# Mutations in a minibinder against a putative pre-16S rRNA nuclease

The binder covered a surface of a putative pre-16S rRNA nuclease from Synergistota that comprised an aromatic loop, the adjoining strands and a helical patch of hydrophobic and charged side chains. All structures and binding outcomes here were computed, and none came from experiment.

Target sequence: MERIVAIDIGSVRVGVAVSDPFGSFAQALTVLSTKNDWIEELKKIMDTYKTSKLLVGLPLRTGGNEGPEAVNIREITETIVAKYPNFEIIFWDERFTTVIAQQYLLEGDVSRKGRKQRVDMVAASLLLQSYLDRGRSE

Starting binder, 74 residues: SEREMKKEVLSMFKSNGELLKEIADDPEVVDLIDSRVKELERLADDDEVSFEDFVKIMRRFQKEFIRAFRRKLR

Predicted starting complex, target first:
């Protein structure tokens, strides 16, 4: 099975996760900085895992409507596809998994920058895991 | 083989586990994760445990870790 790379795009950081080749488990992989050419860094990750499948977290409002954040994520994703048109984009609702990550960011030791990055990585893995788990309930 | 499949996902689970231990920085959470990793190591070598059943147990342990994290917050 082709692996899936997932990104959780934030204003400062982009959390990255990857699936196993059997589609069962999501591993937290790394965090990219939005100050860098992170889309090029993402391409290197996609090449490493030999995949064209990119899952992108989409922050929907209560009730499933898209707000300005979701529109921004779609626009960023358009620039990704313009540069790498072979990527297969999967948008996935992050409303429930993001709550856990946000609680850890609010409750964690904010003086430890590395801790915030680790939480972002975990949030991306939970997003991807929820996508992988969707097939098991069917 | 299913044993090889179990060992591959176990390796990824252990990597996540180390990350979660660093975030929590809490002996109870560390002990929980270490004990569940040891159990999964045993199940990975047990040919009576299918890949499907192994993944179900692994996912149950991951949910257990998330609940433990939430308890430490509030």
């Amino acid at each position: 099975m082709e692996r899936i790379v997932a990104i959780d795009i934030g204003s400062v950081r982009v959390g990255v996760a990857v699936s196993d080749p059997f589609g069962s488990f999501a591993q937290a992989l790394t965090v990219l900085s939005t100050k860098n050419d992170w889309i090029e860094e993402l391409k290197k990750i996609m090449d490493t895992y030999k995949t064209s499948k990119l899952l992108v977290g989409l922050p929907l409002r209560t009730g499933g409507n898209e707000g300005p954040e979701a529109v921004n994520i779609r626009e960023i994703t358009e620039t990704i596809v313009a540069k790498y048109p072979n990527f297969e984009i999967i948008f996935w609702d992050e409303r429930f998994t993001t709550v856990i990550a946000q609680q850890y960011l609010l409750e964690g030791d904010v003086s430890r920058k590395g801790r915030k990055q680790r939480v972002d990585m975990v949030a991306a893995s939970l997003l991807l895991q929820s996508y992988l788990d969707r097939g098991r309930s069917e | 083989s299913e044993r090889e499949m179990k060992k591959e996902v176990l390796s990824m689970f252990k990597s996540n586990g180390e990350l979660l231990k660093e975030i929590a920085d809490d002996p109870e959470v560390v002990d929980l994760i270490d004990s569940r990793v040891k159990e999964l190591e045993r199940l990975a070598d047990d040919d009576e445990v299918s890949f499907e059943d192994f993944v179900k147990i692994m996912r149950r342990f991951q949910k257990e870790f998330i609940r433990a994290f939430r308890r430490k917050l509030r």

Binder helix 1 ran from target Phe22 and Phe25 in the loop, past strand residue Gln27, to Arg118 and Val122 in the helical patch. Binder helix 3 reached from the same loop to target Ile100 and Tyr104. Each variant was made from and compared with the template, the best design up to that point. All mutations were in the binder.

## Val9→Ala and Phe51→Glu

Val9 in helix 1 lay against target Asp20, and Phe51 in helix 3 against target Phe22 and Ser24. With both replaced, computed binding went down. Ala9 and Glu51 each touched target Phe22, but their Asp20 and Ser24 contacts disappeared, as did hydrogen bonds from binder Ser15 to target Gln27 and binder Asn16 to target Ala26. Less nonpolar bulk probably loosened the fit around the loop.

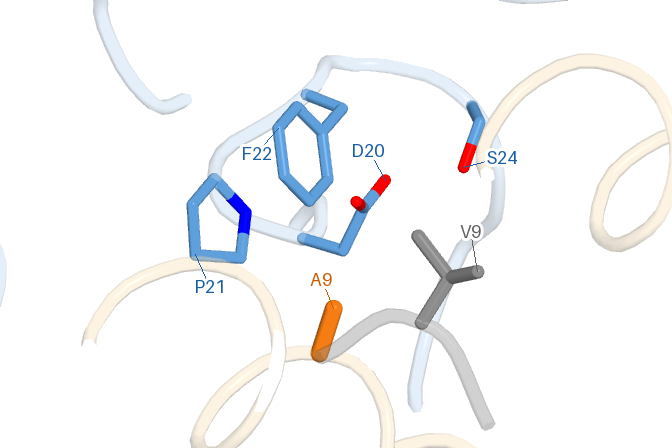
Val9→Ala near target Asp20, Pro21, Phe22 and Ser24, with the old side chain in gray, the new one in orange and target residues in blue. Throughout, dashed lines are the polar contacts of just the one model drawn; the text goes by what most predictions agree on, which may be fewer bonds.

## Leu19→Trp and Leu73→Val

Leu19 in helix 1 rested on target Arg118, Met121 and Val122, while Leu73 in helix 3 met target Gln103, Tyr104 and Glu107. This variant was expected to be a much weaker binder. Trp19 lost target Val122, and Val73 kept only target Tyr104. The indole may have been too large for its site, the valine too short, or both.

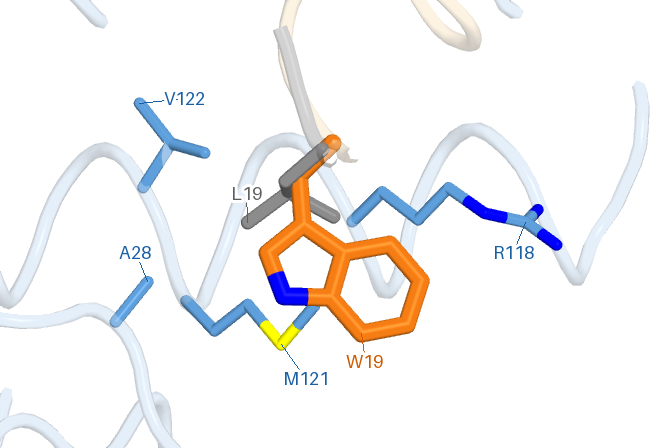
Leu19→Trp beside target Ala28, Arg118, Met121 and Val122.

## Phe51→Gln and Arg74→His

Phe51 contacted target Phe22 and Ser24, whereas the terminal Arg74 had no consistent partner. The pair was predicted to impair binding. Gln51 retained only target Phe22, and His74 grazed target Gln103. As with glutamate at position 51, binder Val55 left target Ser24 and the Ser15 hydrogen bond was lost, suggesting that the loop preferred an aromatic neighbor to a polar one.

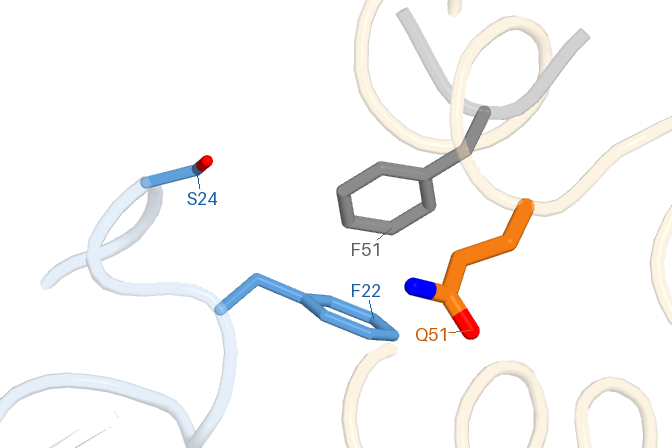
Phe51→Gln next to target Phe22 and Ser24.

## Arg59→Lys and Arg70→Ile

In helix 3, Arg59 touched target Gln129 and formed a salt bridge with target Asp133, while Arg70 brushed target Gln103. Predicted binding was essentially unchanged, and the template stayed. Lys59 kept the salt bridge and hydrogen-bonded to the target's Ser24 backbone, though near the like charge of target Arg136. Ile70 settled on target Ile100. Weakened packing by binder Ile23 and Leu73 may have offset these gains.

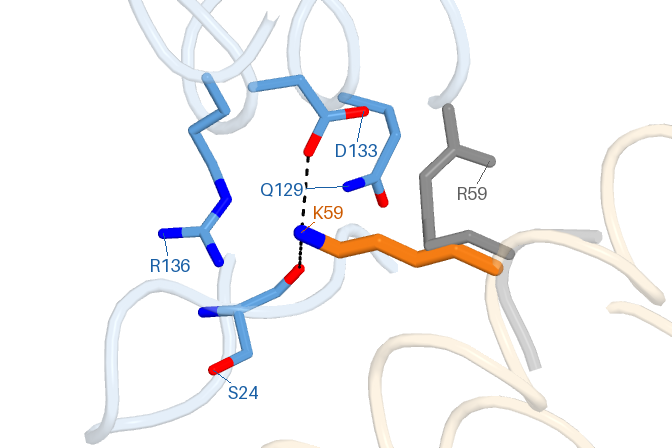
Arg59→Lys among target Ser24, Gln129, Asp133 and Arg136.

## Arg59→Lys and Arg74→His

Arg59, the partner of target Gln129 and Asp133, was now replaced together with the unengaged Arg74. Computed binding went up, and this variant became the template. Lys59 again bonded to target Ser24 and Asp133, and binder Gln62 gained contact with target Phe25. His74 had no lasting partner. The lysine's backbone hydrogen bond was a plausible contributor, but neither mutation was tested alone.

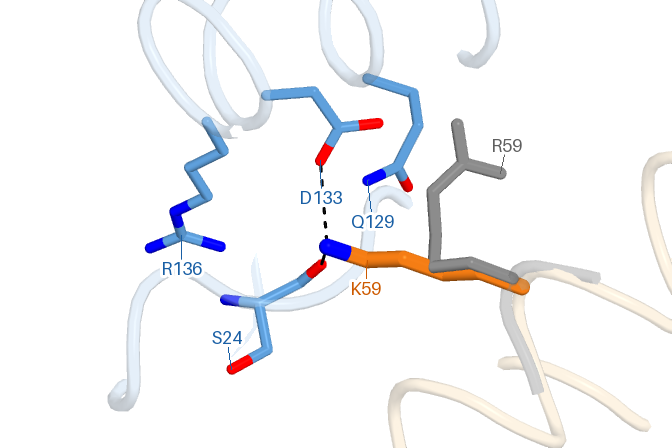
Arg59→Lys with target Ser24, Gln129, Asp133 and Arg136.

## Asn16→Asp and Arg70→Gln

Asn16 in helix 1 lay on target Phe25 and Gln27 and hydrogen-bonded to the backbone of target Ala26 and Ala28. Arg70 made no stable contact in this template. Predicted binding was far weaker. Asp16 kept the Ala28 bond but lost Ala26, and Gln70 only skimmed target Gln103. An amide both donates and accepts hydrogen bonds, whereas a carboxylate only accepts, so aspartate probably matched the strand poorly.

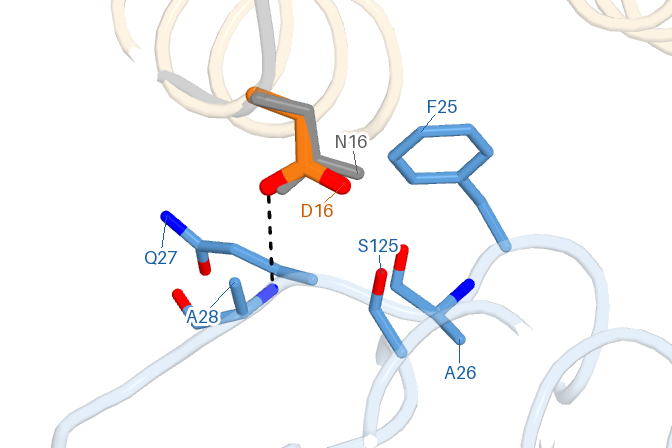
Asn16→Asp beside target Phe25, Ala26, Gln27, Ala28 and Ser125.

## Ile23→Tyr and Ala24→Asp

Ile23 in helix 1 nestled against target Arg118, Val119 and Val122, with a backbone hydrogen bond to target Arg115, which Ala24 touched lightly. The mutations were predicted to diminish binding sharply. The binder could not be placed reliably, so its new contacts were unknown. A large phenol may not have fitted the site occupied by isoleucine, although Asp24 could also have contributed.

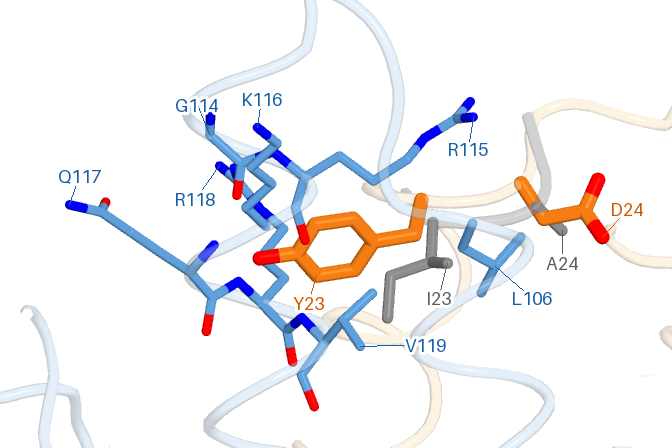
Ile23→Tyr and Ala24→Asp, overlaid on the template's pose, near target Arg115, Arg118 and Val119.

## Leu20→Ile and Ile23→Gln

Leu20 and Ile23 both contacted target Val122, and Ile23 also covered target Arg118 and Val119. Computed binding went down steeply, leaving no trustworthy model of the complex. Glutamine would have brought a polar amide against the valines, and isoleucine's branching at position 20 may have further disturbed the fit.

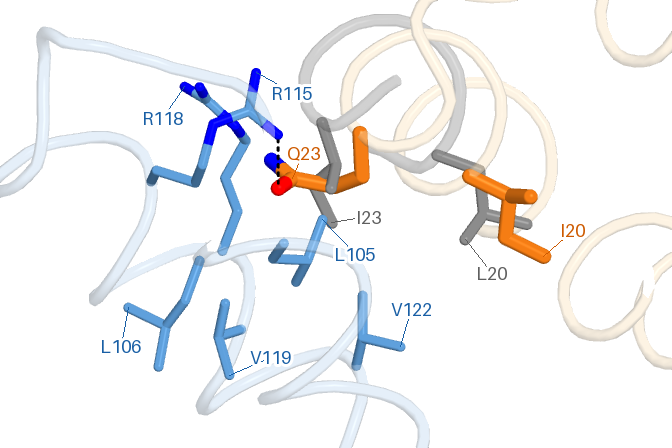
Leu20→Ile and Ile23→Gln with target Arg115, Arg118, Val119 and Val122.

## Phe13→Leu and Arg70→His

Phe13 in helix 1 leaned on target Phe25, while Arg70 lacked a regular partner. The variant was expected to bind about as well as the template and was not adopted. Leu13 preserved the Phe25 contact, and His70 lightly touched target Ile100 and Gln103. An aliphatic side chain apparently sufficed at position 13.

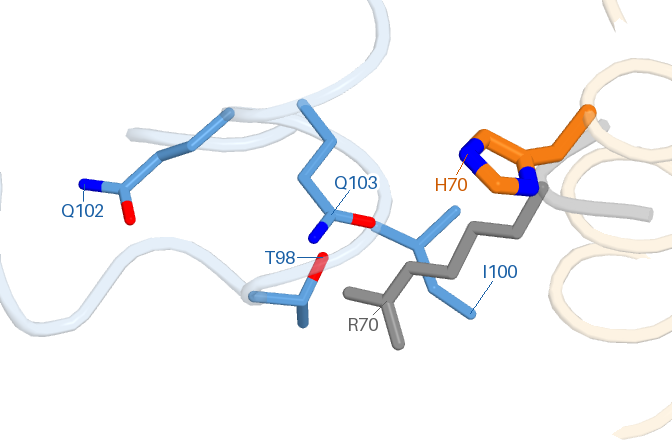
Arg70→His near target Thr98, Ile100, Gln102 and Gln103.

## Val55→Pro and Lys56→Leu

Within helix 3, Val55 sat against target Ser24, and Lys56 just reached target Glu138. These changes were predicted to impair binding severely. Pro55 hardly met Ser24, Leu56 had no stable contact, and binder Met12 and Ser15 lost target Ser19 and Gln27, respectively. Proline cannot donate a helical backbone hydrogen bond, so distortion of helix 3 may have spread across the interface.

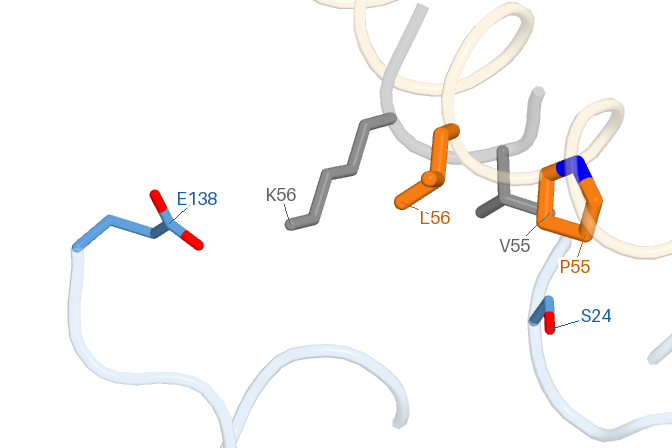
Val55→Pro and Lys56→Leu with target Ser24 and Glu138.

## Phe13→Ser and Glu22→Arg

Phe13 contacted target Phe25, and Glu22 in helix 1 formed a salt bridge with target Arg118. Predicted binding was weaker. Both new residues still touched these partners, but the salt bridge was gone. Binder Arg22 put a positive charge beside another, and Ser13 offered little nonpolar surface, so either could have explained the decline.

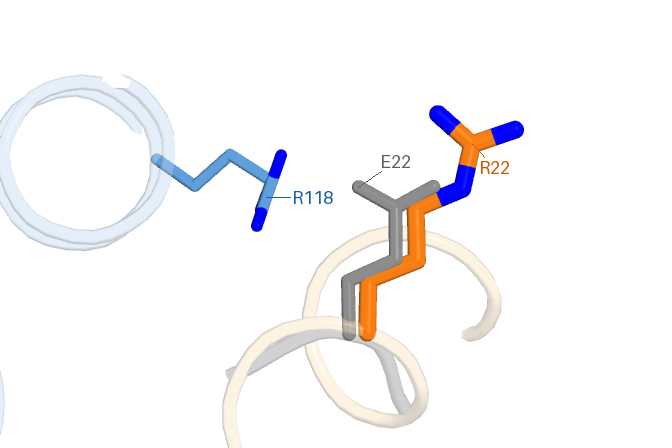
Glu22→Arg beside target Arg118.

## Asn16→Gln and Ile23→Arg

Asn16 bonded to the target strand at Ala26 and Ala28, and Ile23 occupied the site formed by target Arg118, Val119 and Val122. The result was expected to be a far weaker binder, and its position on the target was uncertain. Glutamine's extra methylene may have misaligned the amide, while arginine would have placed a charge against valines in an already positive region.

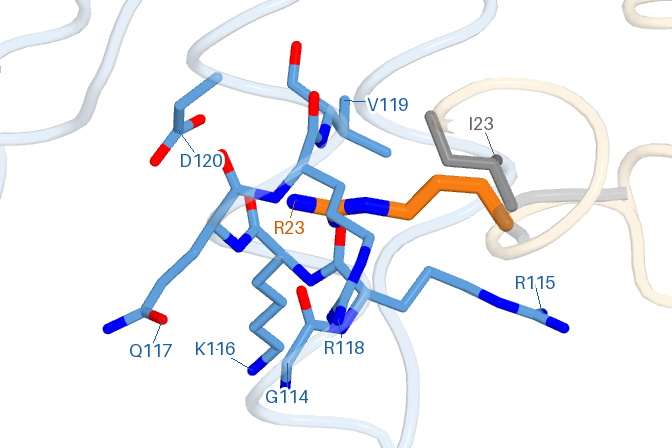
Ile23→Arg, superimposed on the template's pose, among target Arg115, Lys116, Arg118 and Val119.

## Met12→Ser and Asn16→Ser

Met12 in helix 1 spanned target Val18, Ser19, Asp20, Phe25 and Gln27, next to Asn16 and its bonds to the target strand. Computed binding went down markedly. Ser12 hydrogen-bonded to target Gln27 but lost Val18 through Asp20, and Ser16 touched only target Phe25. The salt bridge from binder Glu8 to target Arg3 also vanished. The serines were probably too short to replace the original packing and backbone bonds.

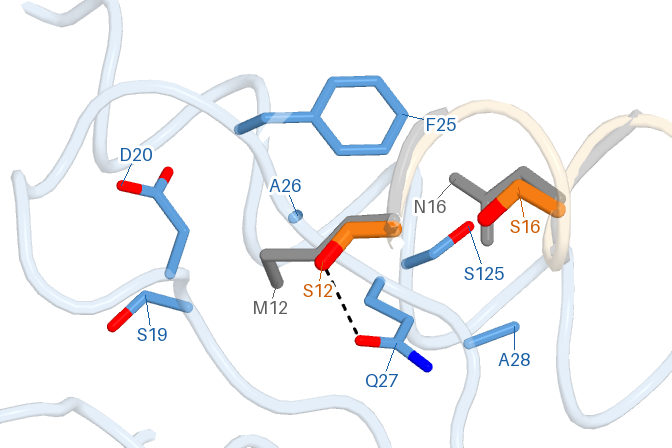
Met12→Ser and Asn16→Ser facing target Ser19, Asp20, Phe25, Ala26, Gln27 and Ala28.

## Lys59→Arg and Ile66→Ala

Lys59 linked target Ser24 and Asp133, while Ile66 in helix 3 made marginal contact with target Leu126. The combination was predicted to diminish binding. Arg59 kept the salt bridge but lost the Ser24 bond and pressed against the like-charged target Arg136. Ala66 only brushed target Gln103 and Tyr104. The result was consistent with a preference for lysine, though lost bulk at position 66 could also have mattered.

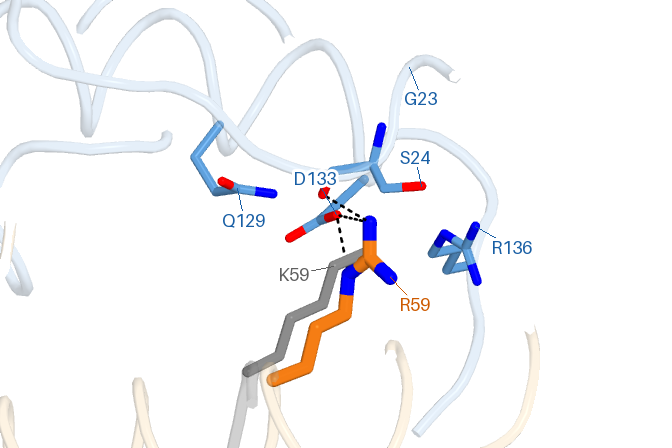
Lys59→Arg near target Ser24, Gln129, Asp133 and Arg136.

## Val55→Ile and Ile66→Val

Val55 contacted target Ser24, and Ile66 lay at the edge of target Leu126. Predicted binding was weaker with these conservative exchanges. Ile55 stayed on Ser24, but Val66 had no persistent contact. Binder Met12 lost target Ser19, while binder Val9 gained target Phe22 and Phe25. These mixed shifts gave no clear explanation, although both variants that shortened Ile66 fared worse.

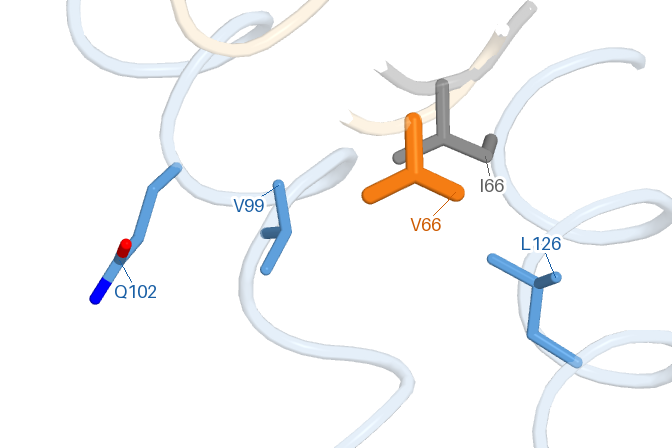
Ile66→Val with target Val99, Gln102 and Leu126.

## Phe13→Val and Ile23→Glu

Phe13 rested on target Phe25, and Ile23 on target Arg118, Val119 and Val122. The mutations were predicted to impair binding greatly, and no dependable binding geometry emerged. Despite the nearby target arginines, glutamate probably suited the valine surface poorly. Every replacement of Ile23 had ended this way, though each accompanied another mutation.

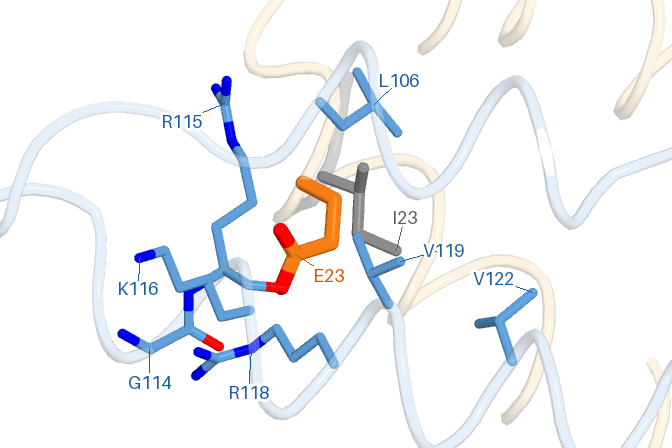
Ile23→Glu, laid over the template's pose, near target Arg115, Arg118, Val119 and Val122.

## Met58→Leu and Phe69→Leu

In helix 3, Met58 touched target Phe25, while Phe69 had no consistent contact in this template. The two leucines were predicted to boost binding and were carried forward into a new template. Leu58 kept target Phe25, Leu69 engaged target Tyr104, and binder Val9 gained target Phe22 and Phe25. Leucine favors helices and may have seated the binder more snugly, but the two contributions could not be separated.

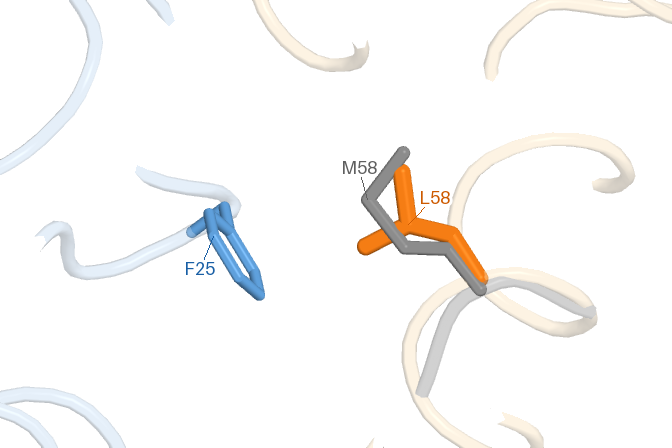
Met58→Leu against target Phe25.

## Gln62→His and Leu73→Ile

Also in helix 3, Gln62 met target Phe25, and Leu73 met target Tyr104 and Glu107. Computed binding held about level, so the template was retained. His62 stayed on Phe25, and Ile73 kept Tyr104 but lost Glu107. New contact between binder Ile66 and target Leu126, and a hydrogen bond from binder His74 to target Gln103, may have compensated.

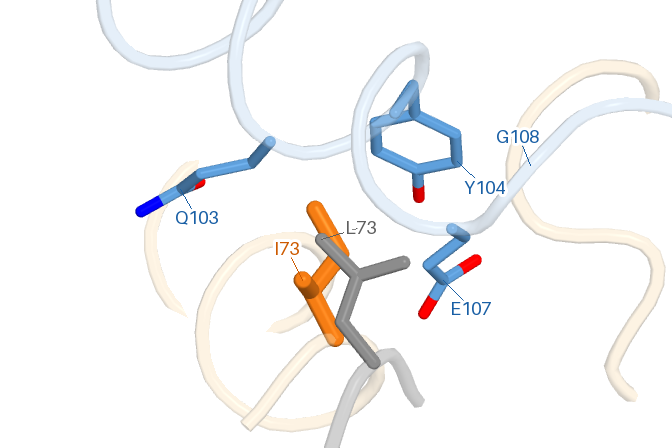
Leu73→Ile beside target Gln103, Tyr104, Glu107 and Gly108.

## Glu8→Arg and Asn16→Pro

Glu8 in helix 1 formed a salt bridge with target Arg3 and touched target Pro21 and Phe22, while Asn16 bonded to the target strand. Predicted binding was much weaker, and the complex could not be modelled with confidence. Arg8 would likely have repelled target Arg3, and Pro16 would have removed the amide while straining the helix.

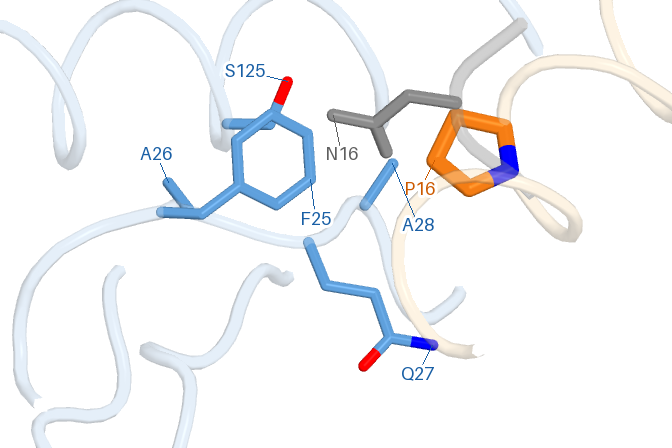
Asn16→Pro near target Phe25, Ala26, Gln27, Ala28 and Ser125.

## The overall best design

The best design carried Met58→Leu, Arg59→Lys, Phe69→Leu and Arg74→His. Its interface was modelled confidently, and it was expected to be a much stronger binder than the starting design.

Final binder: SEREMKKEVLSMFKSNGELLKEIADDPEVVDLIDSRVKELERLADDDEVSFEDFVKILKRFQKEFIRALRRKLH

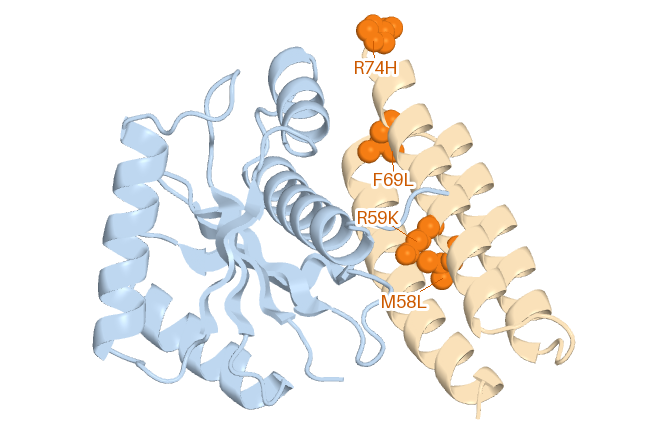
The final complex, with the target in pale blue, the binder in pale orange and side chains differing from the start as orange spheres.

## What the predictions favored

Because mutations came in pairs, preferences at single positions remained inferences. On binder helix 1, the predictions favored a short amide, Asn16, against the backbone of target Ala26 and Ala28, with the long, nonpolar Met12 beside it. They favored aliphatic Leu19, Leu20 and Ile23 over the patch around target Val122, and acidic Glu8 and Glu22 opposite target Arg3 and Arg118. Position 13 accommodated phenylalanine or leucine against target Phe25.

On binder helix 3, they favored aromatic Phe51 by target Phe22, Leu58 on target Phe25, and Lys59 between target Ser24 and Asp133. Ile66, Leu69 and Leu73 supplied medium-sized hydrophobic side chains for target Ile100 and Tyr104. Positions 62 and 70 appeared more tolerant.

The predictions argued against replacing Asn16, placing polar, charged or bulky groups at position 23, enlarging Leu19, shortening Met12 or Ile66, or making position 51 polar. They also disfavored positive charges facing target Arg3 or Arg118, and proline within either contacting helix.